Substitutions in a nanobody designed against a ParE-like toxin

The target is the ParE-like toxin of a type II ParDE toxin-antitoxin system from Sphingobacterium.

Target sequence: MAYTLKLLKRAEDELHHSCEWYDSQKRGLARQFLKELDLQFKFIVKNPELYQIQGQGNLRFSPLKKFPFVVIYWFDEGMKIIYVVSIFHTSREPII

Starting nanobody, numbered sequentially along the chain: EVQLVESGGGLVQAGGSLRLSCVASGIIFGFLKSAWYRQPPGNERDWVATIRRGKAKYADSVKGRFTVSRDNAKNTLYLQMNSLEPEDTATYYCWDKLRDIWGQGTLVTVSS

Predicted starting complex, target first:
């Protein structure tokens, strides 16, 4: 049975903010960010245990390659649900 | 492959209601910025409603009658259409603005 991925409130807000920021900076930049993020989510869904647990709360950290963001998540194997708690910006500086 | 698919169109009498759905597939979280447009027969595509972060805006012609909403869990955008008028007859399209993806459309016909 495949995992379902859900964004928690903080992650949703961070995603909206980041997309609005990139959309305001350069045409097409938000689309590029979403493309990489969408692929990262698909990879996490297929391999939720691949990234090591770091810190408290059984949180796992999945970094993007071309954007300074880390997907922070945990998962419930019994319910087959992945909870994305944050899409964390590792720097506040633009990626230019 | 990312696709948007509209459904819920059909024939309804004036004063009636319909709820349109637009399901995003191939992505986990769609409709970060999204809109409904409609194209009346023989006319240009007109803006209907926009939704972003739970805040909606409406064209004057549908304000108070139409409600746009998003269901995160189902990756679905909705358009609730009440008090329908013959002038609402059109093909309705959903749009994911950031990804610049359109659905194929669903026909709504409002009879007198």
């Amino acid at each position: 049975m495949a995992y379902t991925l859900k964004l928690l409130k903080r992650a949703e807000d961070e995603l909206h903010h980041s997309c609005e920021w990139y959309d305001s900076q350069k045409r097409g930049l938000a689309r590029q960010f979403l493309k990489e993020l969408d692929l990262q989510f698909k990879f996490i869904v297929k391999n939720p245990e691949l990234y090591q647990i770091q810190g408290q709360g059984n949180l796992r950290f999945s970094p993007l390659k071309k954007f300074p963001f880390v997907v922070i998540y945990w998962f419930d194997e019994g319910m087959k649900i992945i909870y994305v708690v944050s899409i964390f910006h590792t720097s506040r500086e633009p990626i230019i | 492959e990312v696709q948007l698919v509209e459904s819920g169109g059909g024939l309804v009498q004036a004063g009636g209601s319909l709820r349109l759905s637009c399901v995003a597939s191939g992505i986990i979280f769609g409709f970060l910025k999204s809109a409904w447009y409609r194209q009346p027969p023989g006319n240009e595509r007109d803006w209907v409603a926009t939704i972003r972060r739970g805040k909606a805006k409406y064209a004057d012609s549908v304000k108070g009658r139409f409600t746009v909403s998003r269901d995160n869990a189902k990756n679905t955008l909705y358009l609730q259409m009440n008090s329908l008028e013959p002038e609402d007859t059109a093909t309705y399209y959903c749009w994911d603005k950031l990804r610049d993806i359109w659905g194929q459309g669903t026909l709504v016909t409002v009879s007198s």

All structures and changes in binding described here are computed, not measured.

Problem: Where does the Phe29Arg variant land relative to the starting design?

Solution: Far below it in the prediction. In CDR1, Phe29 rests against the target's Leu7, Glu12 and Leu15. With arginine, the nanobody cannot be placed reliably, perhaps because a charge suits these leucines poorly.

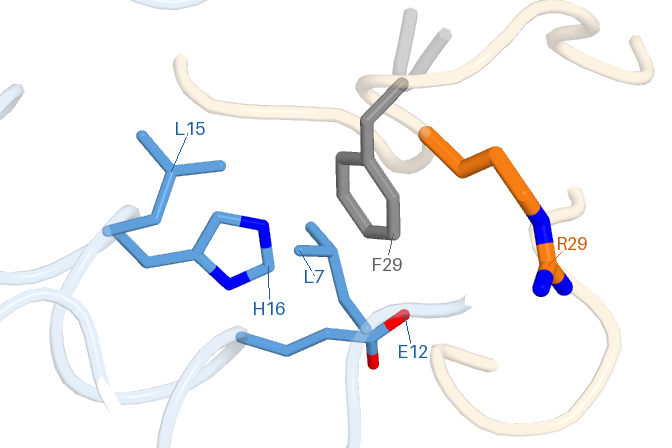
Phe29Arg near target Leu7, Glu12 and Leu15, with the old side chain gray, the new one orange and target residues blue. Each close-up shows one of several predicted models, with close polar atoms joined by dashes; the description keeps to bonds found in a majority of the models.

Problem: What impact does Ile28Thr have on binding strength?

Solution: Predicted strength falls sharply. Ile28, also in CDR1, touches the target's Leu5 and Phe41. Threonine leaves the binding position uncertain, possibly because it is too short to cover that surface.

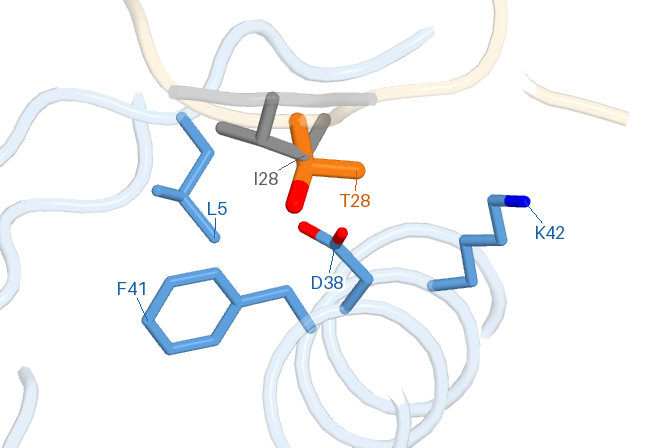
Ile28Thr with target Leu5, Asp38, Phe41 and Lys42.

Problem: Does Leu98Tyr make a better or a worse binder?

Solution: A better one, as modelled, and it becomes the current lead. In CDR3, Leu98 meets the target's Cys19, Asp23 and Leu34. Tyrosine keeps these and reaches Ala30, suggesting that its ring fills the space more fully. The binder's Lys97 also replaces its Lys33 in a salt bridge with target Asp23.

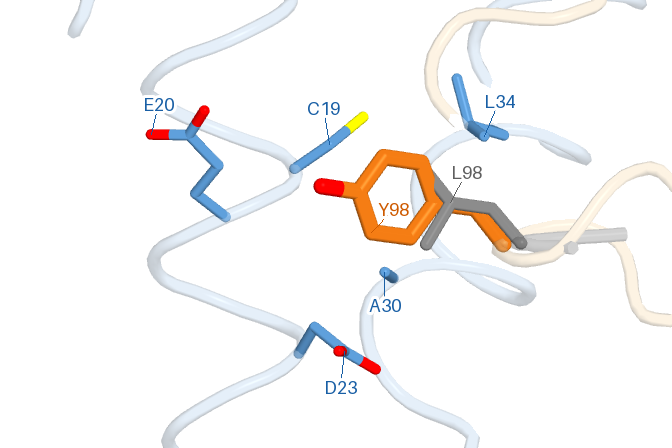
Leu98Tyr with target Cys19, Asp23, Ala30 and Leu34.

Problem: How does Arg52Leu affect binding to the target?

Solution: Unfavourably: predicted binding suffers. Arg52 in CDR2 forms a salt bridge with target Glu20, whereas leucine lies against target His16. The binder's Lys33 picks up Glu20, but its Leu32 loses target His16 and Leu34, and its Tyr98 loses Ala30. The original charge pair may help hold the loops in position.

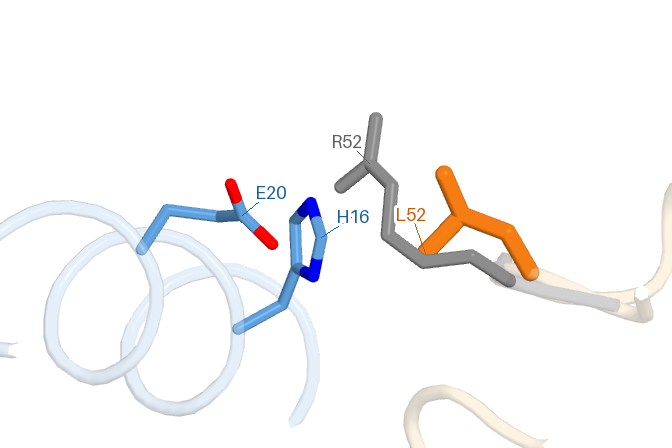
Arg52Leu with target His16 and Glu20.

Problem: Where does Tyr98Arg land relative to the current lead?

Solution: Far below it, by prediction. Arginine keeps the target's Cys19 and Leu34, touches Glu20 and forms a salt bridge with Asp23, but gives up Ala30. The binder's Lys97 loses its own bridge to Asp23, so one charge pair merely replaces another, apparently at the cost of a well-fitting ring.

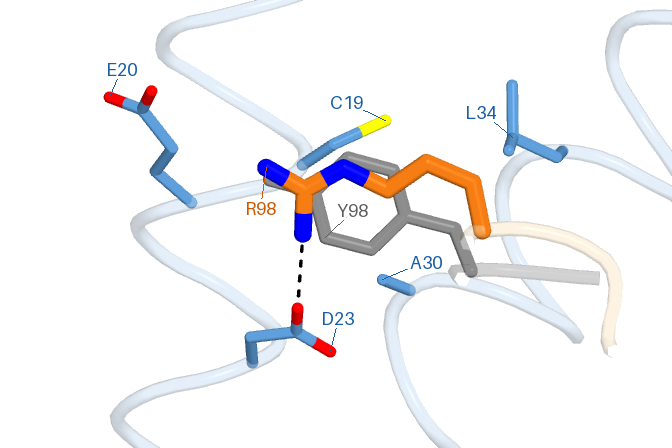
Tyr98Arg with target Cys19, Glu20, Asp23, Ala30 and Leu34.

Problem: What does Arg99His do to binding strength?

Solution: Predicted strength decreases. Arg99 in CDR3 touches target Leu34 and forms a salt bridge with Asp38; histidine keeps only Leu34. The binder's Asp100 also loses its bridge to target Arg31. Although binder Ile28 gains a backbone hydrogen bond to target Asp38 and contact with Lys42, the small ring probably offers too little in exchange.

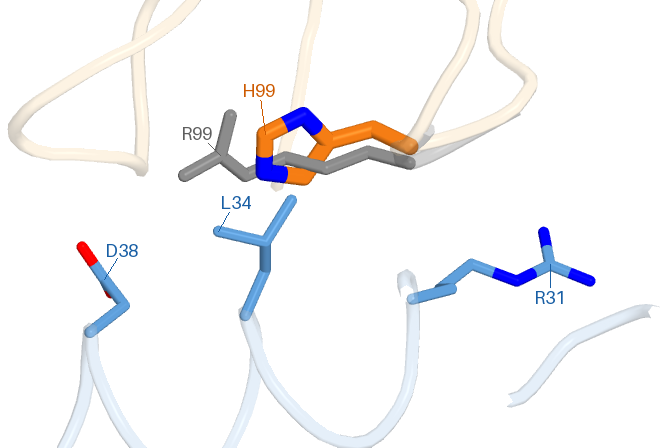
Arg99His with target Arg31, Leu34 and Asp38.

Problem: Is the binder better or worse with Tyr98Phe?

Solution: Neither; it is predicted to stay comparable, and tyrosine is kept. Phenylalanine preserves the contacts with target Cys19, Asp23, Ala30 and Leu34, adding Glu20 and a backbone hydrogen bond with Arg31. The ring seems to matter more than the hydroxyl.

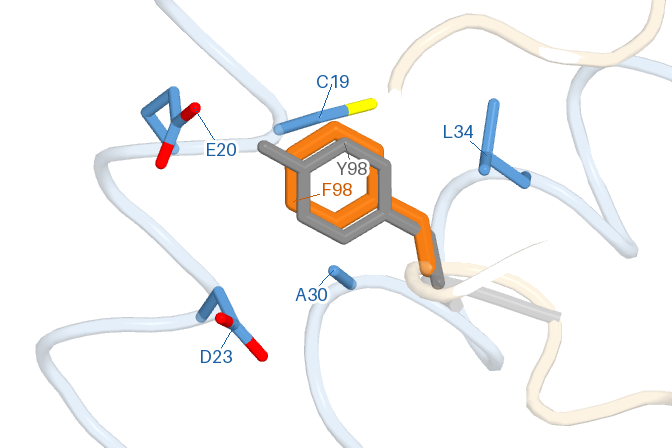
Tyr98Phe with target Cys19, Glu20, Asp23, Ala30 and Leu34.

Problem: What is the effect of Arg99Trp on binding?

Solution: Favourable: predicted binding improves, and this becomes the current lead. Tryptophan gives up the salt bridge to target Asp38 but lies along Leu34, Lys35 and Asp38. In the binder's CDR1, Ile28 gains a backbone hydrogen bond to target Asp38 and contact with Lys42, while Phe29 takes over target Leu5 from it. Histidine produces the same Ile28 gains, so tryptophan's broader cover of the helix is the likelier explanation.

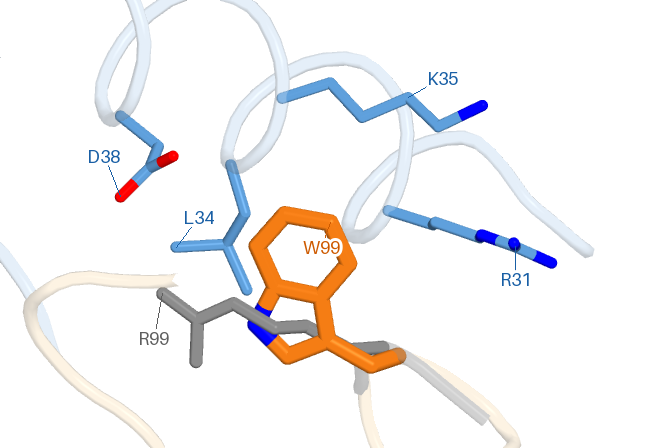
Arg99Trp with target Arg31, Leu34, Lys35 and Asp38.

Problem: Where does Arg53Ala stand against the current lead?

Solution: On par in the prediction, so the lead is unchanged. Arg53 in CDR2 forms a salt bridge with target Asp13 and touches His16, but sits near the positive Lys9. Alanine retains only His16. Losing an attraction and a repulsion together may roughly cancel out.

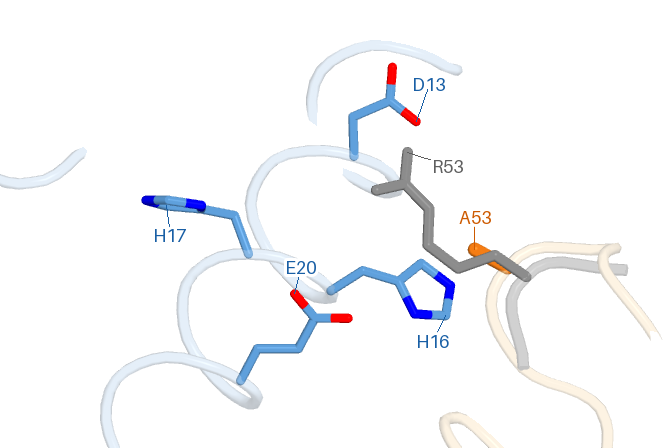
Arg53Ala with target Asp13, His16 and Glu20.

Problem: What impact does Lys97Tyr have on binding strength?

Solution: Predicted strength is essentially unaffected, and lysine stays. At this CDR3 position, tyrosine replaces the salt bridge to target Asp23 with a hydrogen bond and close contact, which seem to serve as well. Elsewhere, binder Arg53 gains a bridge to target Glu20, and binder Trp99 loses touch with target Asp38.

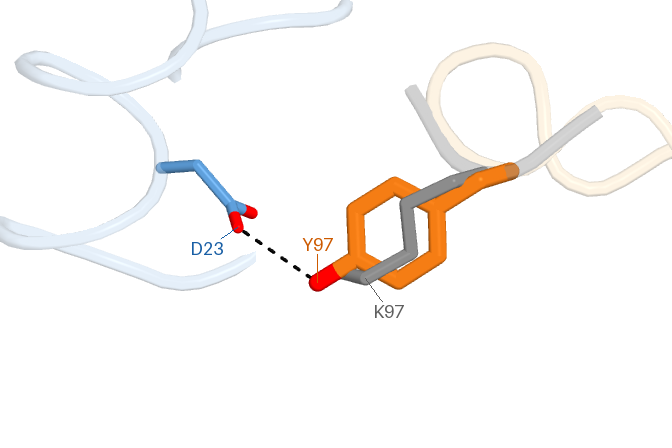
Lys97Tyr with target Asp23.

Problem: Does Ile28Gln make a better or a worse binder?

Solution: Neither; the modelled result is comparable, and isoleucine remains. Glutamine keeps the backbone hydrogen bond to target Asp38 and the contact with Phe41, losing Lys42. Polarity alone therefore seems not to explain the threonine result. Glutamine's greater length may help, though the trials start from different designs.

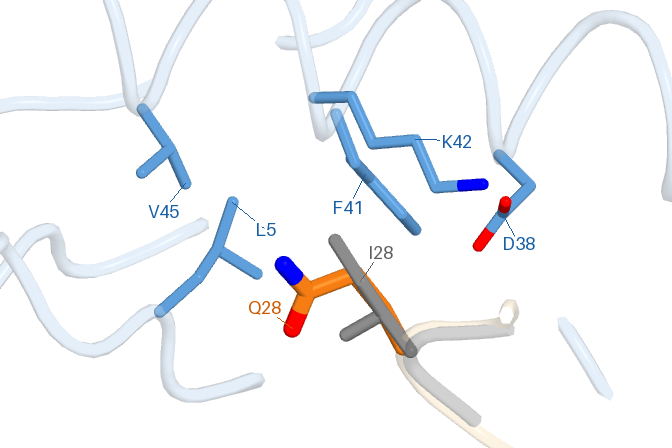
Ile28Gln with target Asp38, Phe41 and Lys42.

Problem: How does Tyr98Trp affect binding?

Solution: Unfavourably: predicted binding weakens. Tryptophan keeps all of tyrosine's target partners and adds Glu20, while the binder's framework Arg70 gains a salt bridge to target Glu12. However, binder Phe29 loses target Leu5. The local contacts do not explain the decline, though the larger ring may nudge the nanobody out of position.

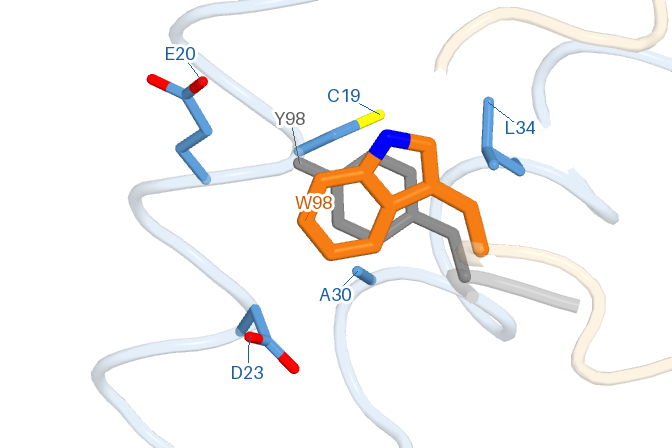
Tyr98Trp with target Cys19, Glu20, Asp23, Ala30 and Leu34.

Problem: Where does Phe29Lys land relative to the current lead?

Solution: Far below it, as computed. Phe29 now sits among the target's Leu5, Leu7 and Phe41, where lysine makes no lasting contact. Binder Ile27 shifts from target Asp38 to Leu5, Phe41 and Lys42, and the backbone hydrogen bonds from binder Gly26 to target Lys42 and binder Ile28 to target Asp38 disappear. As with arginine, this hydrophobic patch appears to reject a positive charge.

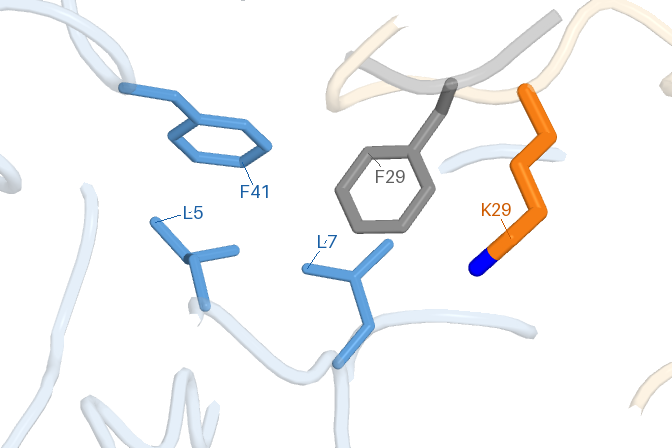
Phe29Lys with target Leu5, Leu7 and Phe41.

Problem: What does Leu32Phe do to binding strength?

Solution: Predicted strength drops steeply. At this CDR1 position, both side chains touch the target's Leu15, His16 and Leu34. With phenylalanine, however, binder Gly26 and Ile28 lose their backbone hydrogen bonds to the target, and binder Ile27 moves from target Asp38 to Lys42. The ring is probably too bulky and displaces the loop.

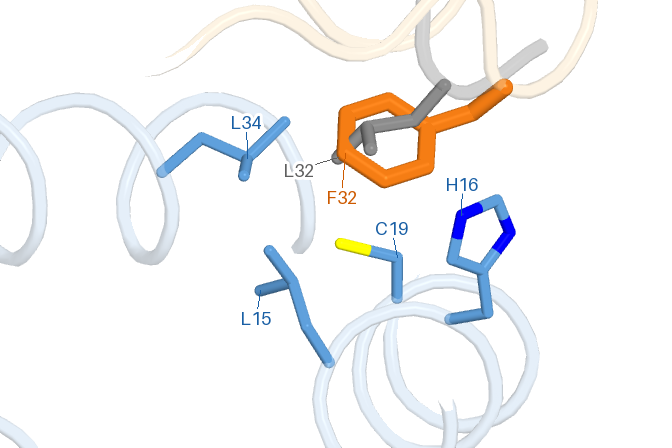
Leu32Phe with target Leu15, His16, Cys19 and Leu34.

Problem: With Trp99 now in the binder, does Tyr98Arg make it better or worse?

Solution: Much worse, the prediction says. Tyrosine lies against the target's Cys19, Asp23, Ala30 and Leu34, whereas arginine yields no dependable arrangement of the complex. The result on both leads suggests that this site prefers an uncharged ring, despite the acidic residues nearby.

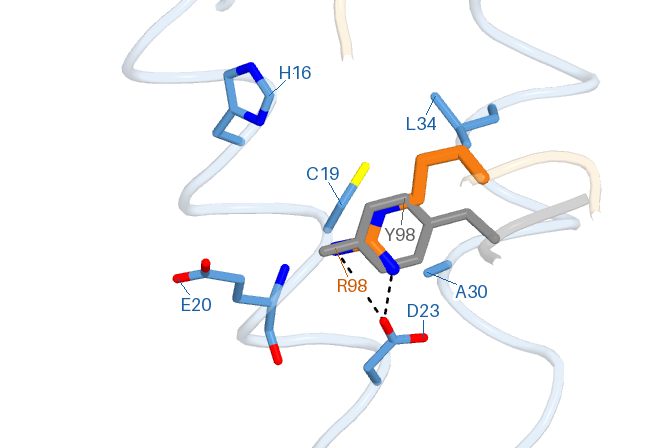
Tyr98Arg with target His16, Cys19, Asp23, Ala30 and Leu34.

Problem: What is the effect of Arg53Asp on binding?

Solution: Neutral: predicted binding is about the same, and arginine stays. Aspartate keeps target His16 but loses the bridge to Asp13, and sits near the negative Glu12 and Asp13 instead of the positive Lys9. A new bridge from binder Arg70 to target Glu12 may compensate. Taken with alanine, this suggests that charge matters little at position 53.

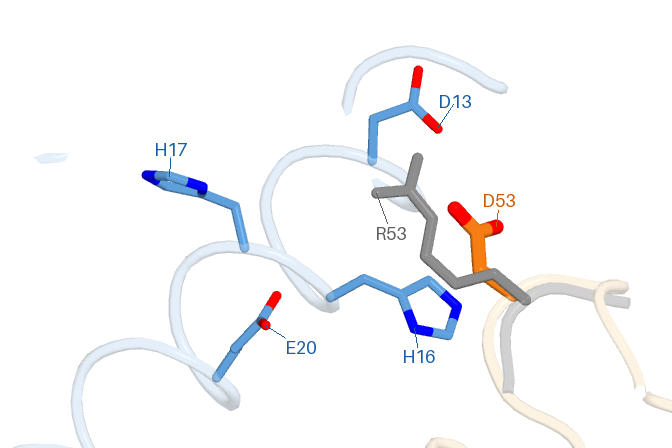
Arg53Asp with target Asp13, His16 and Glu20.

The best design carries Leu98Tyr + Arg99Trp. It is predicted to bind far better than the starting nanobody, with a confidently modelled interface.

Final sequence: EVQLVESGGGLVQAGGSLRLSCVASGIIFGFLKSAWYRQPPGNERDWVATIRRGKAKYADSVKGRFTVSRDNAKNTLYLQMNSLEPEDTATYYCWDKYWDIWGQGTLVTVSS

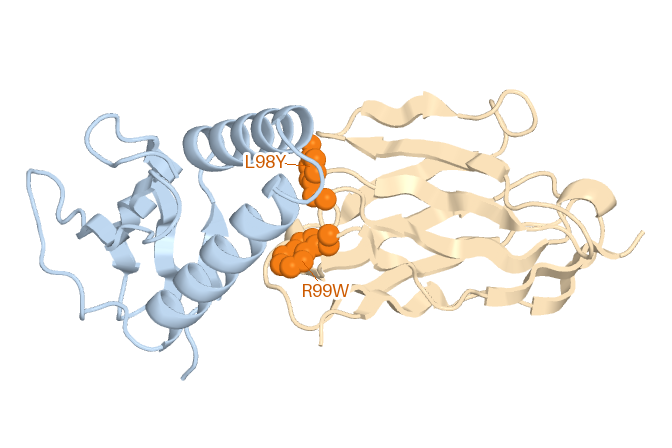
The final complex, with the target pale blue, the binder pale orange and the substituted side chains as orange spheres.

For this target, the predictions favor closely fitted hydrophobic and aromatic side chains in CDR1 and CDR3. Binder position 29 suits phenylalanine against the target's Leu5, Leu7 and Phe41, and position 32 suits leucine among Leu15, His16 and Leu34. Position 98 does best with tyrosine or phenylalanine beside target Cys19, Ala30 and Leu34, and position 99 with tryptophan along Leu34, Lys35 and Asp38. They also favor keeping the salt bridge from binder Arg52 to target Glu20, and the CDR1 backbone hydrogen bonds to target Asp38 and Lys42.

There is more freedom elsewhere in the binder: position 28 accepts isoleucine or glutamine, 97 lysine or tyrosine, and 53 arginine, alanine or aspartate. The predictions advise against a positive charge at 29 or 98, extra bulk such as phenylalanine at 32 or tryptophan at 98, threonine at 28, leucine at 52 and histidine at 99.